Designing a minibinder for a DUF7344 protein

An arginine on one of the target's helices sits among acidic side chains supplied by the binder. The target is a DUF7344 domain-containing protein from Halobacteriales, and its partner is a 93-residue minibinder. All structures and binding outcomes here are computed, not measured.

Target: MSEQTGTENIDVSAAFDLLRDARRRGVIYTVKRNGRTSVSELARRIAAWQSTDGDDAPDRDTVETSLVHAHLPKLDDAGVVEYDREEGTVEFTETTSDLDPLLERTREREPTLVRAARTTNLERALEI

Starting binder: SKRKELVELALRLDEVDEKLEEKFGESPKLDELFREPNELQDAILSRKGSKKEEAEKRREKFLKVAREKFDENDEDIQEALKILEEIEKVVSR

Predicted structure:
Amino acid sequence: MSEQTGTENIDVSAAFDLLRDARRRGVIYTVKRNGRTSVSELARRIAAWQSTDGDDAPDRDTVETSLVHAHLPKLDDAGVVEYDREEGTVEFTETTSDLDPLLERTREREPTLVRAARTTNLERALEI
Amino acid sequence: SKRKELVELALRLDEVDEKLEEKFGESPKLDELFREPNELQDAILSRKGSKKEEAEKRREKFLKVAREKFDENDEDIQEALKILEEIEKVVSR
Repeated sequence: MSEQTGTENIDVSAAFDLLRDARRRGVIYTVKRNGRTSVSELARRIAAWQSTDGDDAPDRDTVETSLVHAHLPKLDDAGVVEYDREEGTVEFTETTSDLDPLLERTREREPTLVRAARTTNLERALEI
Repeated sequence: SKRKELVELALRLDEVDEKLEEKFGESPKLDELFREPNELQDAILSRKGSKKEEAEKRREKFLKVAREKFDENDEDIQEALKILEEIEKVVSR
């Protein structure tokens, strides 16, 4: 396998494994567009998306639990995000961009998830 | 009402983001263009705030991507840049 440094190319099997889960794709879209976000904000975006997509509507706590215990560690181990459990933050990395060719295909098939990843926190702004 | 000014500017930035999505479509280069502005917007809306040095750095990175990957003179890109300059000034007061 080719060796990796700050501009590493993730191998194909690993890339597909990371991208097969919708919540992980949602995390990736979110950090790609926003750079840095929080676990709680990711849970809010993903839960909102899943409630409008016609699936059973998971509550935010259920989404957050899956992010903290399964998805964020997996993405962090692959270097696709930087997950700081103590601060509860998730950040874009240079390795995230290695997924761009695949993400161009997945974005075309799930515009509502992509929109959820870029939508501003308008509800919080309106509370002012 | 410094915070109210910043919130209004952040909402205007979101409107420009939407115009650019309509104009150019979803793409990796739009992600790159708006990453810094969106992080600044999040800091403003979440009440964490932003320092003037950070706001300046984010505006400069936006401009760099605009020059490298877009038409810097595009009217919506110029509007976003103007909003980022205004945010930087308000944060600096």

That arginine is target R33, and the binder faces it with helix 1, helix 2 and the loop between them. Every mutation is in the binder. Each variant is compared with the template, the best design so far, and only a variant that improves on the template replaces it.

Binder F34, in helix 2, grazes target R33. Does the F34H variant retain, exceed or fall short of the template's predicted binding?

Prediction: It falls short. The variant has no reliable placement on the target. Since phenylalanine makes so little contact, its value may lie in supporting the binder's own fold.

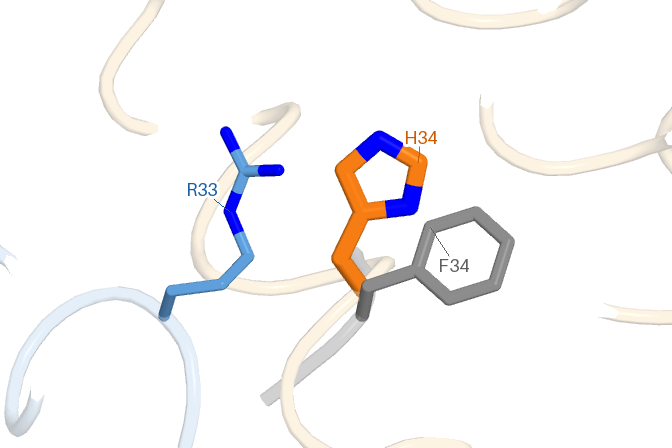
F34H beside target R33, with the old side chain gray, the new one orange and the target blue. Here and below, any dashes link polar atoms that lie close in one sampled model; some don't hold up in repeat predictions, and the text doesn't count them.

Binder R35, in helix 2, hydrogen-bonds to the backbone of target K32, close to that lysine's positive charge, and rests against target G35 and F92. Would R35Q be a gain or a loss for predicted binding?

Prediction: A large loss. No convincing complex forms in the model. Glutamine can donate hydrogen bonds, but probably lacks the reach to reproduce arginine's bonding and packing together.

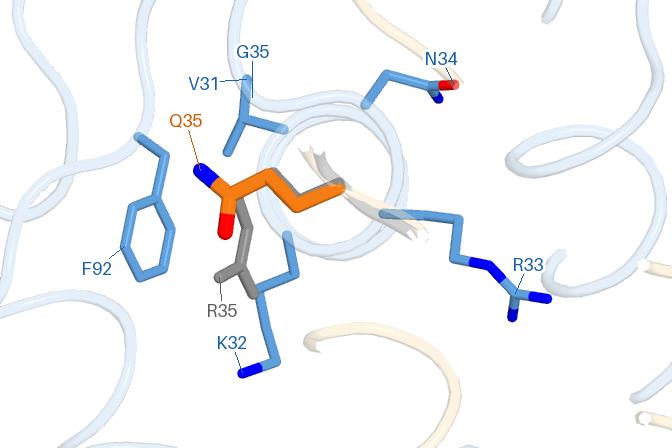
R35Q laid onto the template's pose, near target K32, G35 and F92.

Binder D42, in helix 2, has no persistent contact with the target. True or false: D42Q would boost predicted affinity?

Prediction: True, computed affinity rises, and D42Q enters the template. Glutamine finds no lasting partner either, so direct contacts do not explain the gain.

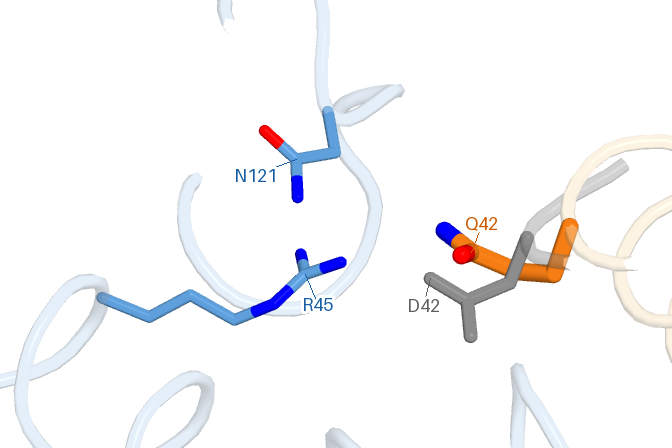
D42Q with target R45 and N121.

In helix 2, binder N38 hydrogen-bonds to target N34 and the R33 backbone, while binder L45 leans on target A125. Does N38D+L45K retain, exceed or fall short of the template's modelled binding?

Prediction: It falls far short. The bound arrangement becomes uncertain. Aspartate lacks asparagine's hydrogen-bond donor, and lysine brings charge to a nonpolar contact, so either could be responsible.

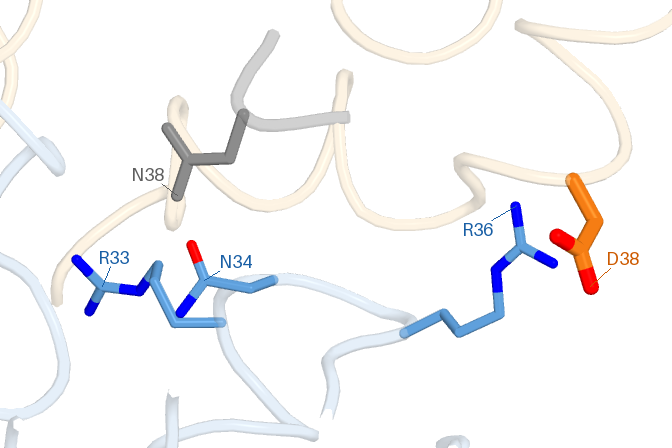
N38D laid onto the template's pose, near target R33, N34 and R36.

Binder D31, in helix 2, lies against target K32 and forms salt bridges with R33 and R107. Binder N38 bonds to target R33 and N34. Would D31E+N38D be a gain or a loss for predicted binding?

Prediction: A large loss. The model offers no dependable pose. N38D is shared with the previous variant, which makes it a suspect, though the longer acid at position 31 may also fit poorly.

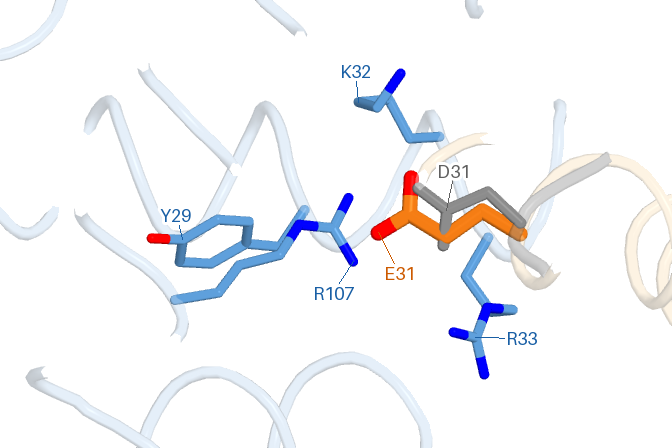
D31E laid onto the template's pose, near target K32, R33 and R107.

Along helix 2, binder N38 bonds to target R33 and N34, binder Q41 brushes target T120, and binder Q42 has no regular partner. True or false: N38Q+Q41N+Q42Y would raise modelled affinity?

Prediction: False; expected affinity drops sharply. The variant cannot be placed with confidence. Lengthening residue 38 could push its amide out of hydrogen-bonding position, but that effect is not isolated from the others.

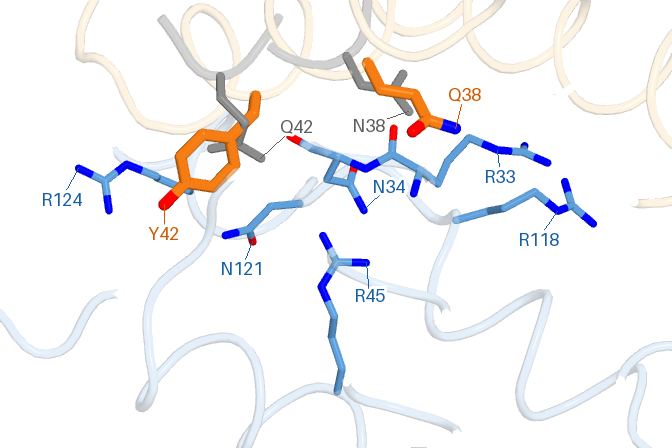
Q42Y and N38Q laid onto the template's pose, near target R33, N34, N121 and R124.

Binder R3, in helix 1, touches target I128. In helix 2, binder R35 holds the target's K32 backbone, and both it and binder E39 meet target G35. Does R3A+R35E+E39R retain, exceed or fall short of the template's predicted binding?

Prediction: It falls far short. No clear binding mode emerges. Glutamate cannot donate arginine's hydrogen bond, although trimming residue 3 or reversing the charge at 39 may also cost something.

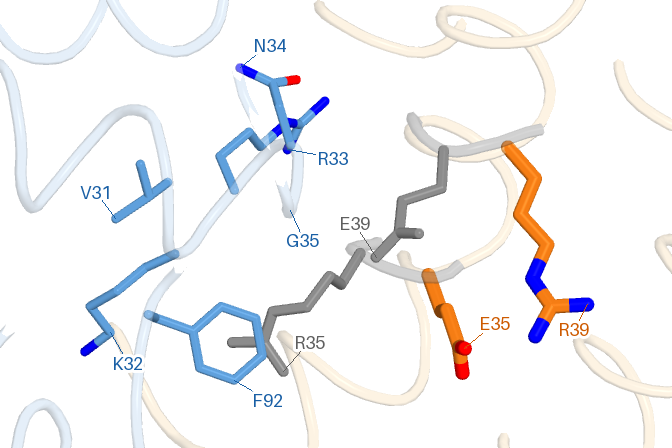
R35E and E39R with target K32, N34, G35 and F92.

In helix 2, binder P28 sits against target D100 and E104, binder D31 pairs with target R33 and R107, and binder Q42 lacks a stable contact. Would P28V+D31N+Q42E be a gain or a loss for computed binding?

Prediction: A large loss. The complex is poorly defined. Neutralizing an acid between target arginines is a plausible cause, but the other mutations cannot be excluded.

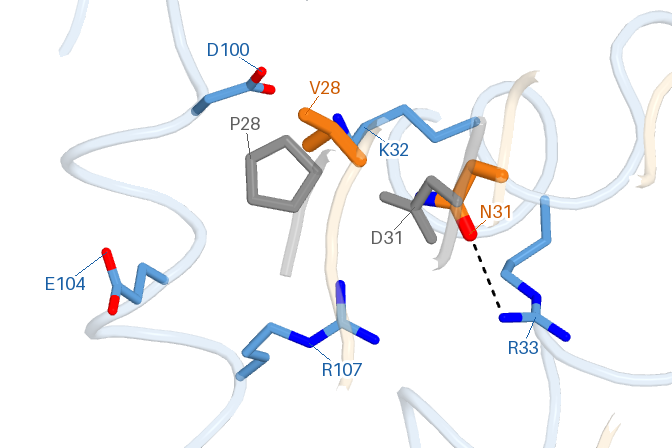
D31N and P28V with target R33, D100, E104 and R107.

Binder A10, in helix 1, makes no consistent contact, whereas binder R35 engages target K32, G35 and F92. True or false: A10H+R35N would boost predicted affinity?

Prediction: False; modelled affinity falls steeply. There is no trustworthy pose to inspect. Asparagine is even shorter than the glutamine tried at position 35, so losing arginine's reach may suffice, whatever A10H does.

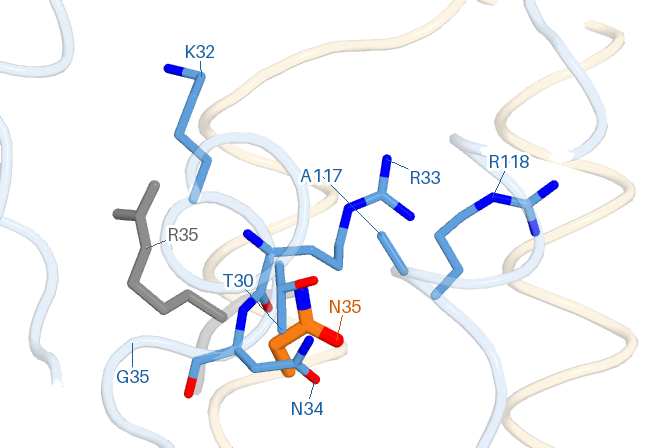
R35N laid onto the template's pose, near target K32, R33, N34 and G35.

Binder E39 rests on target G35. Does E39K retain, exceed or fall short of the template's expected binding?

Prediction: It falls short. Lysine only skims target N34, G35 and R36, and binder R3 loses its contact with target I128. A positive side chain is probably unwelcome beside target R36.

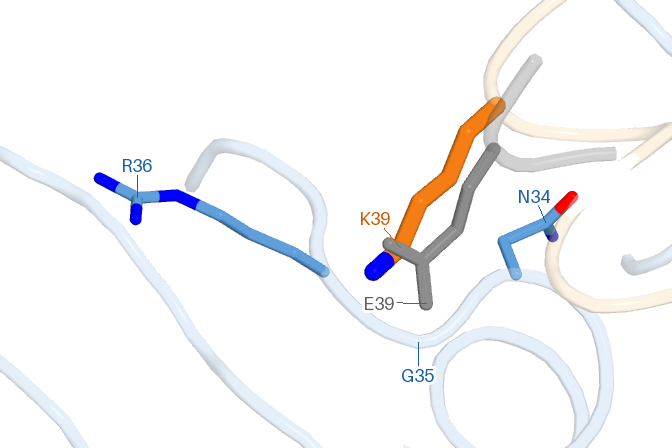
E39K with target N34, G35 and R36.

Binder D17, in helix 1, forms a salt bridge with target R33, while binder D31 bridges to target R33 and R107. Would D17K+D31M be a gain or a loss for predicted binding?

Prediction: A large loss. The model cannot settle on a complex. Reversing one charge and removing the other likely dismantles much of the acidic cradle around target R33.

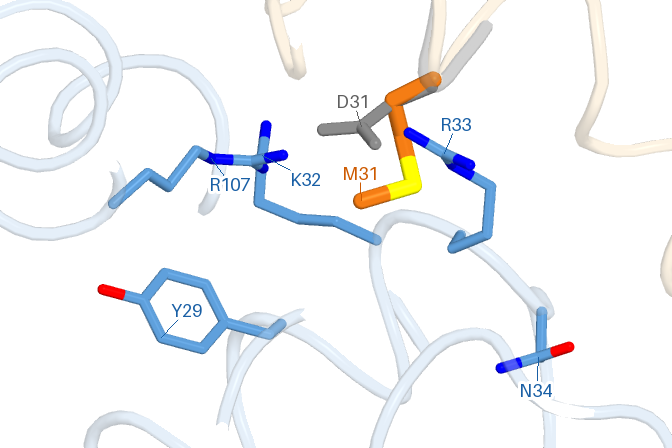
D31M laid onto the template's pose, near target K32, R33 and R107.

Binder D17 pairs with target R33, and binder P28 contacts target D100 and E104. True or false: D17E+P28D would increase computed affinity?

Prediction: True, predicted affinity goes up, and both mutations join the template. E17 keeps the bridge to target R33, while D28 adds bridges to target K32 and R107. These may outweigh its closeness to the target's acidic D100 and the lost contact between binder L45 and target A125, though neither mutation is tested alone.

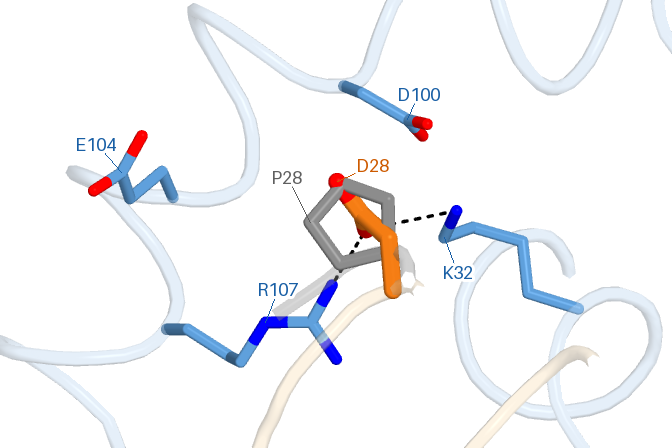
P28D with target K32, D100, E104 and R107.

In the updated template, binder F34 still only grazes target R33. Does F34H now retain, exceed or fall short of the template's predicted binding?

Prediction: It falls short. Histidine does settle against target R33, so the contacts do not account for the loss. A second setback in a different background fits a structural role for the nonpolar phenylalanine ring.

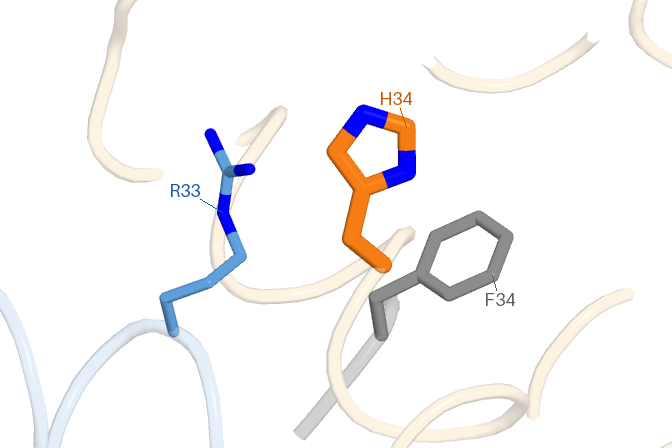
F34H with target R33.

Binder L11, in helix 1, touches target L122, and binder E39 now lies against target R36. Binder E26, in the loop, bridges to target R33 and R118 and contacts R107 and V114. Would L11K+E26D+E39M be a gain or a loss for modelled binding?

Prediction: A gain, and all three mutations carry forward. D26 keeps the old salt bridges and adds one to target R107, while M39 lies along target G35 and R36. K11 has no firm contact, but binder L45 now reaches target L122. The shorter acid may fit the arginine cluster better, although the credit belongs to the set.

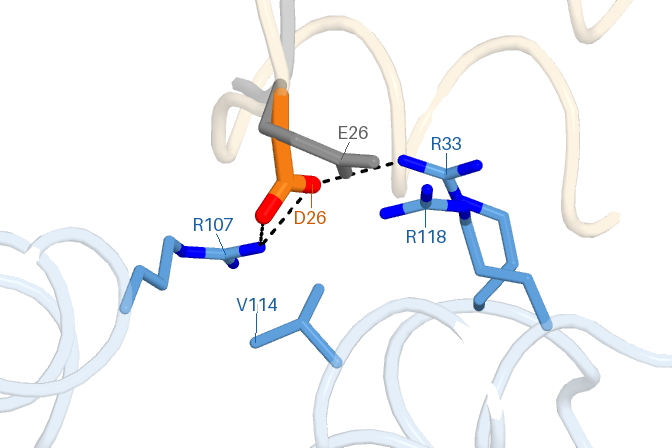
E26D with target R33, R107, V114 and R118.

Binder V7, in helix 1, just reaches target L126. Binder D28 bridges to target K32 and R107 but sits near the target's acidic D100 and E104. True or false: V7W+D28K would boost predicted affinity?

Prediction: False; computed affinity goes down. W7 meets target E123, and K28 pairs with target D100 in place of K32 and R107. Binder D26 also loses its bridge to target R118. Position 28 seems better spent on the target's basic residues, though the bulky tryptophan could contribute.

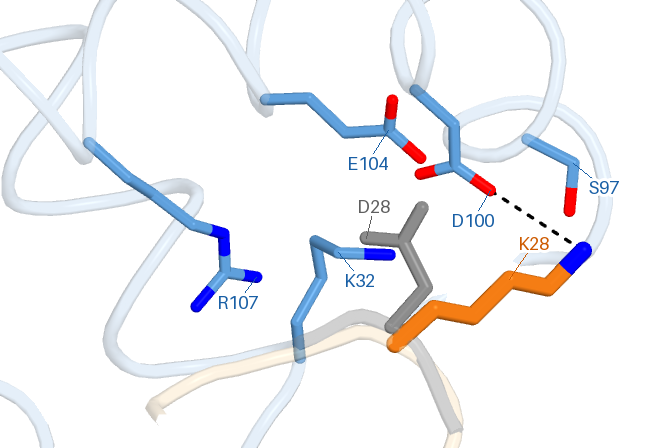
D28K with target K32, D100, E104 and R107.

Binder V7 and Q41 make only glancing contact with target L126 and L122, respectively. Does V7I+Q41Y retain, exceed or fall short of the template's predicted binding?

Prediction: It exceeds it and becomes the template. I7 fits against target A125 and L126, and Y41 covers target N121, A125 and I128. Binder R3 gains a hydrogen bond to the target's L126 backbone, and binder A10 and K11 meet target N121 and L122, respectively. Binder Q42 gives up a bond to the target's N34 backbone, and binder L45 leaves target L122. Together, the larger side chains probably fill the space along the target's C-terminal helix more fully.

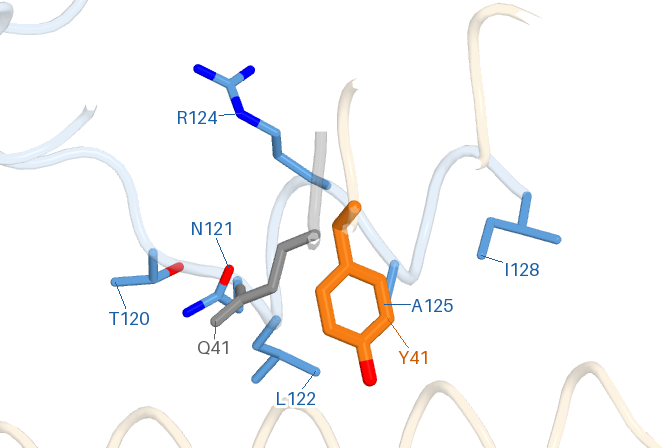
Q41Y with target N121, L122, A125 and I128.

Binder R3 bonds to the target's L126 backbone and touches I128, while binder D26 bridges to target R33, R107 and R118. Would R3F+D26F be a gain or a loss for expected binding?

Prediction: A loss. F3 contacts target L122, and F26 rests on target R107 and V114. Binder Q42 regains its bond to the target's N34 backbone, but binder K11, D31 and Y41 lose their respective interactions with target L122, K32 (the salt bridge) and I128. Aromatic packing apparently cannot repay the missing polar bonds.

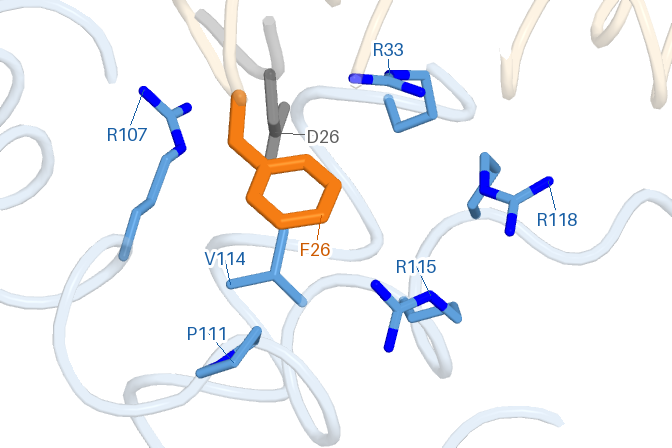
D26F with target R33, R107, V114 and R118.

Binder L6, in helix 1, presses against target I128, and binder M39 lies along target G35 and R36. True or false: L6V+M39D would raise predicted affinity?

Prediction: False; modelled affinity declines. D39 forms a salt bridge with target R36, but V6 hardly reaches target A125 and I128, and binder Y41 loses both. Binder Q42 loses a bond to the target's R36 backbone, and binder D28 comes near the like-charged target E104. Looser packing probably costs more than the new bridge returns.

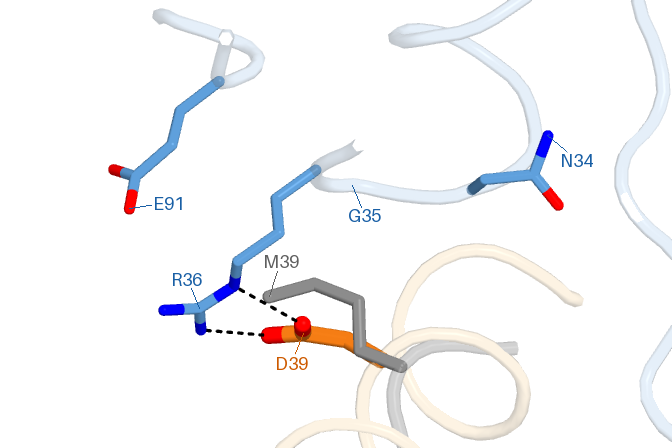
M39D with target N34, G35, R36 and E91.

The best design overall is the one produced by V7I+Q41Y. Relative to the start it carries V7I+L11K+D17E+E26D+P28D+E39M+Q41Y+D42Q. It is predicted to bind far better, and its interface is modelled with confidence.

Final binder: SKRKELIELAKRLDEVEEKLEEKFGDSDKLDELFREPNMLYQAILSRKGSKKEEAEKRREKFLKVAREKFDENDEDIQEALKILEEIEKVVSR

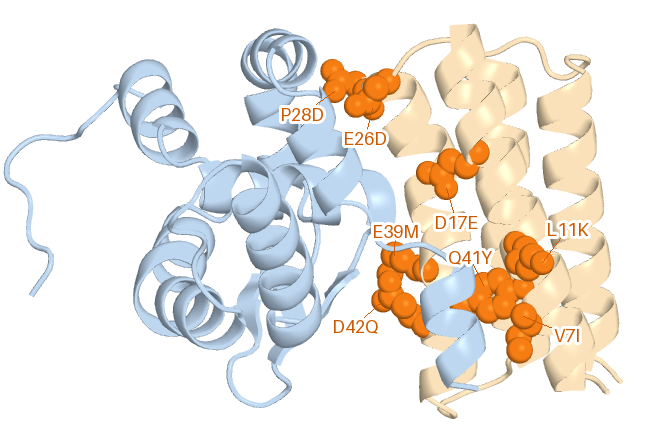
The final complex, with the target pale blue, the binder pale orange and side chains that differ from the start shown as orange spheres.

The predictions favor a binder that surrounds target R33 and its basic neighbors K32, R107 and R118 with acids: glutamate at binder positions 17 and 21, and aspartate at 26, 28 and 31. They also favor hydrogen-bond donors of suitable length, with binder R35 and N38 reaching the target backbone at K32 and R33. The case for R35 rests partly on a single mutation, and that for N38 only on combinations. Binder D14 adds hydrogen bonds at target N121 and L122, though it is never varied, and glutamine is preferred to aspartate at position 42.

Against the target's C-terminal stretch, from N121 to I128, the predictions favor ample nonpolar or aromatic side chains, supplied by binder L6, I7, Y41 and L45. Methionine is accommodated at binder position 39, beside target R36, whereas lysine there and histidine at 34 each lower predicted affinity. The combined mutations further argue against stripping acids from the arginine cluster, replacing N38, or trading snug packing for an extra salt bridge.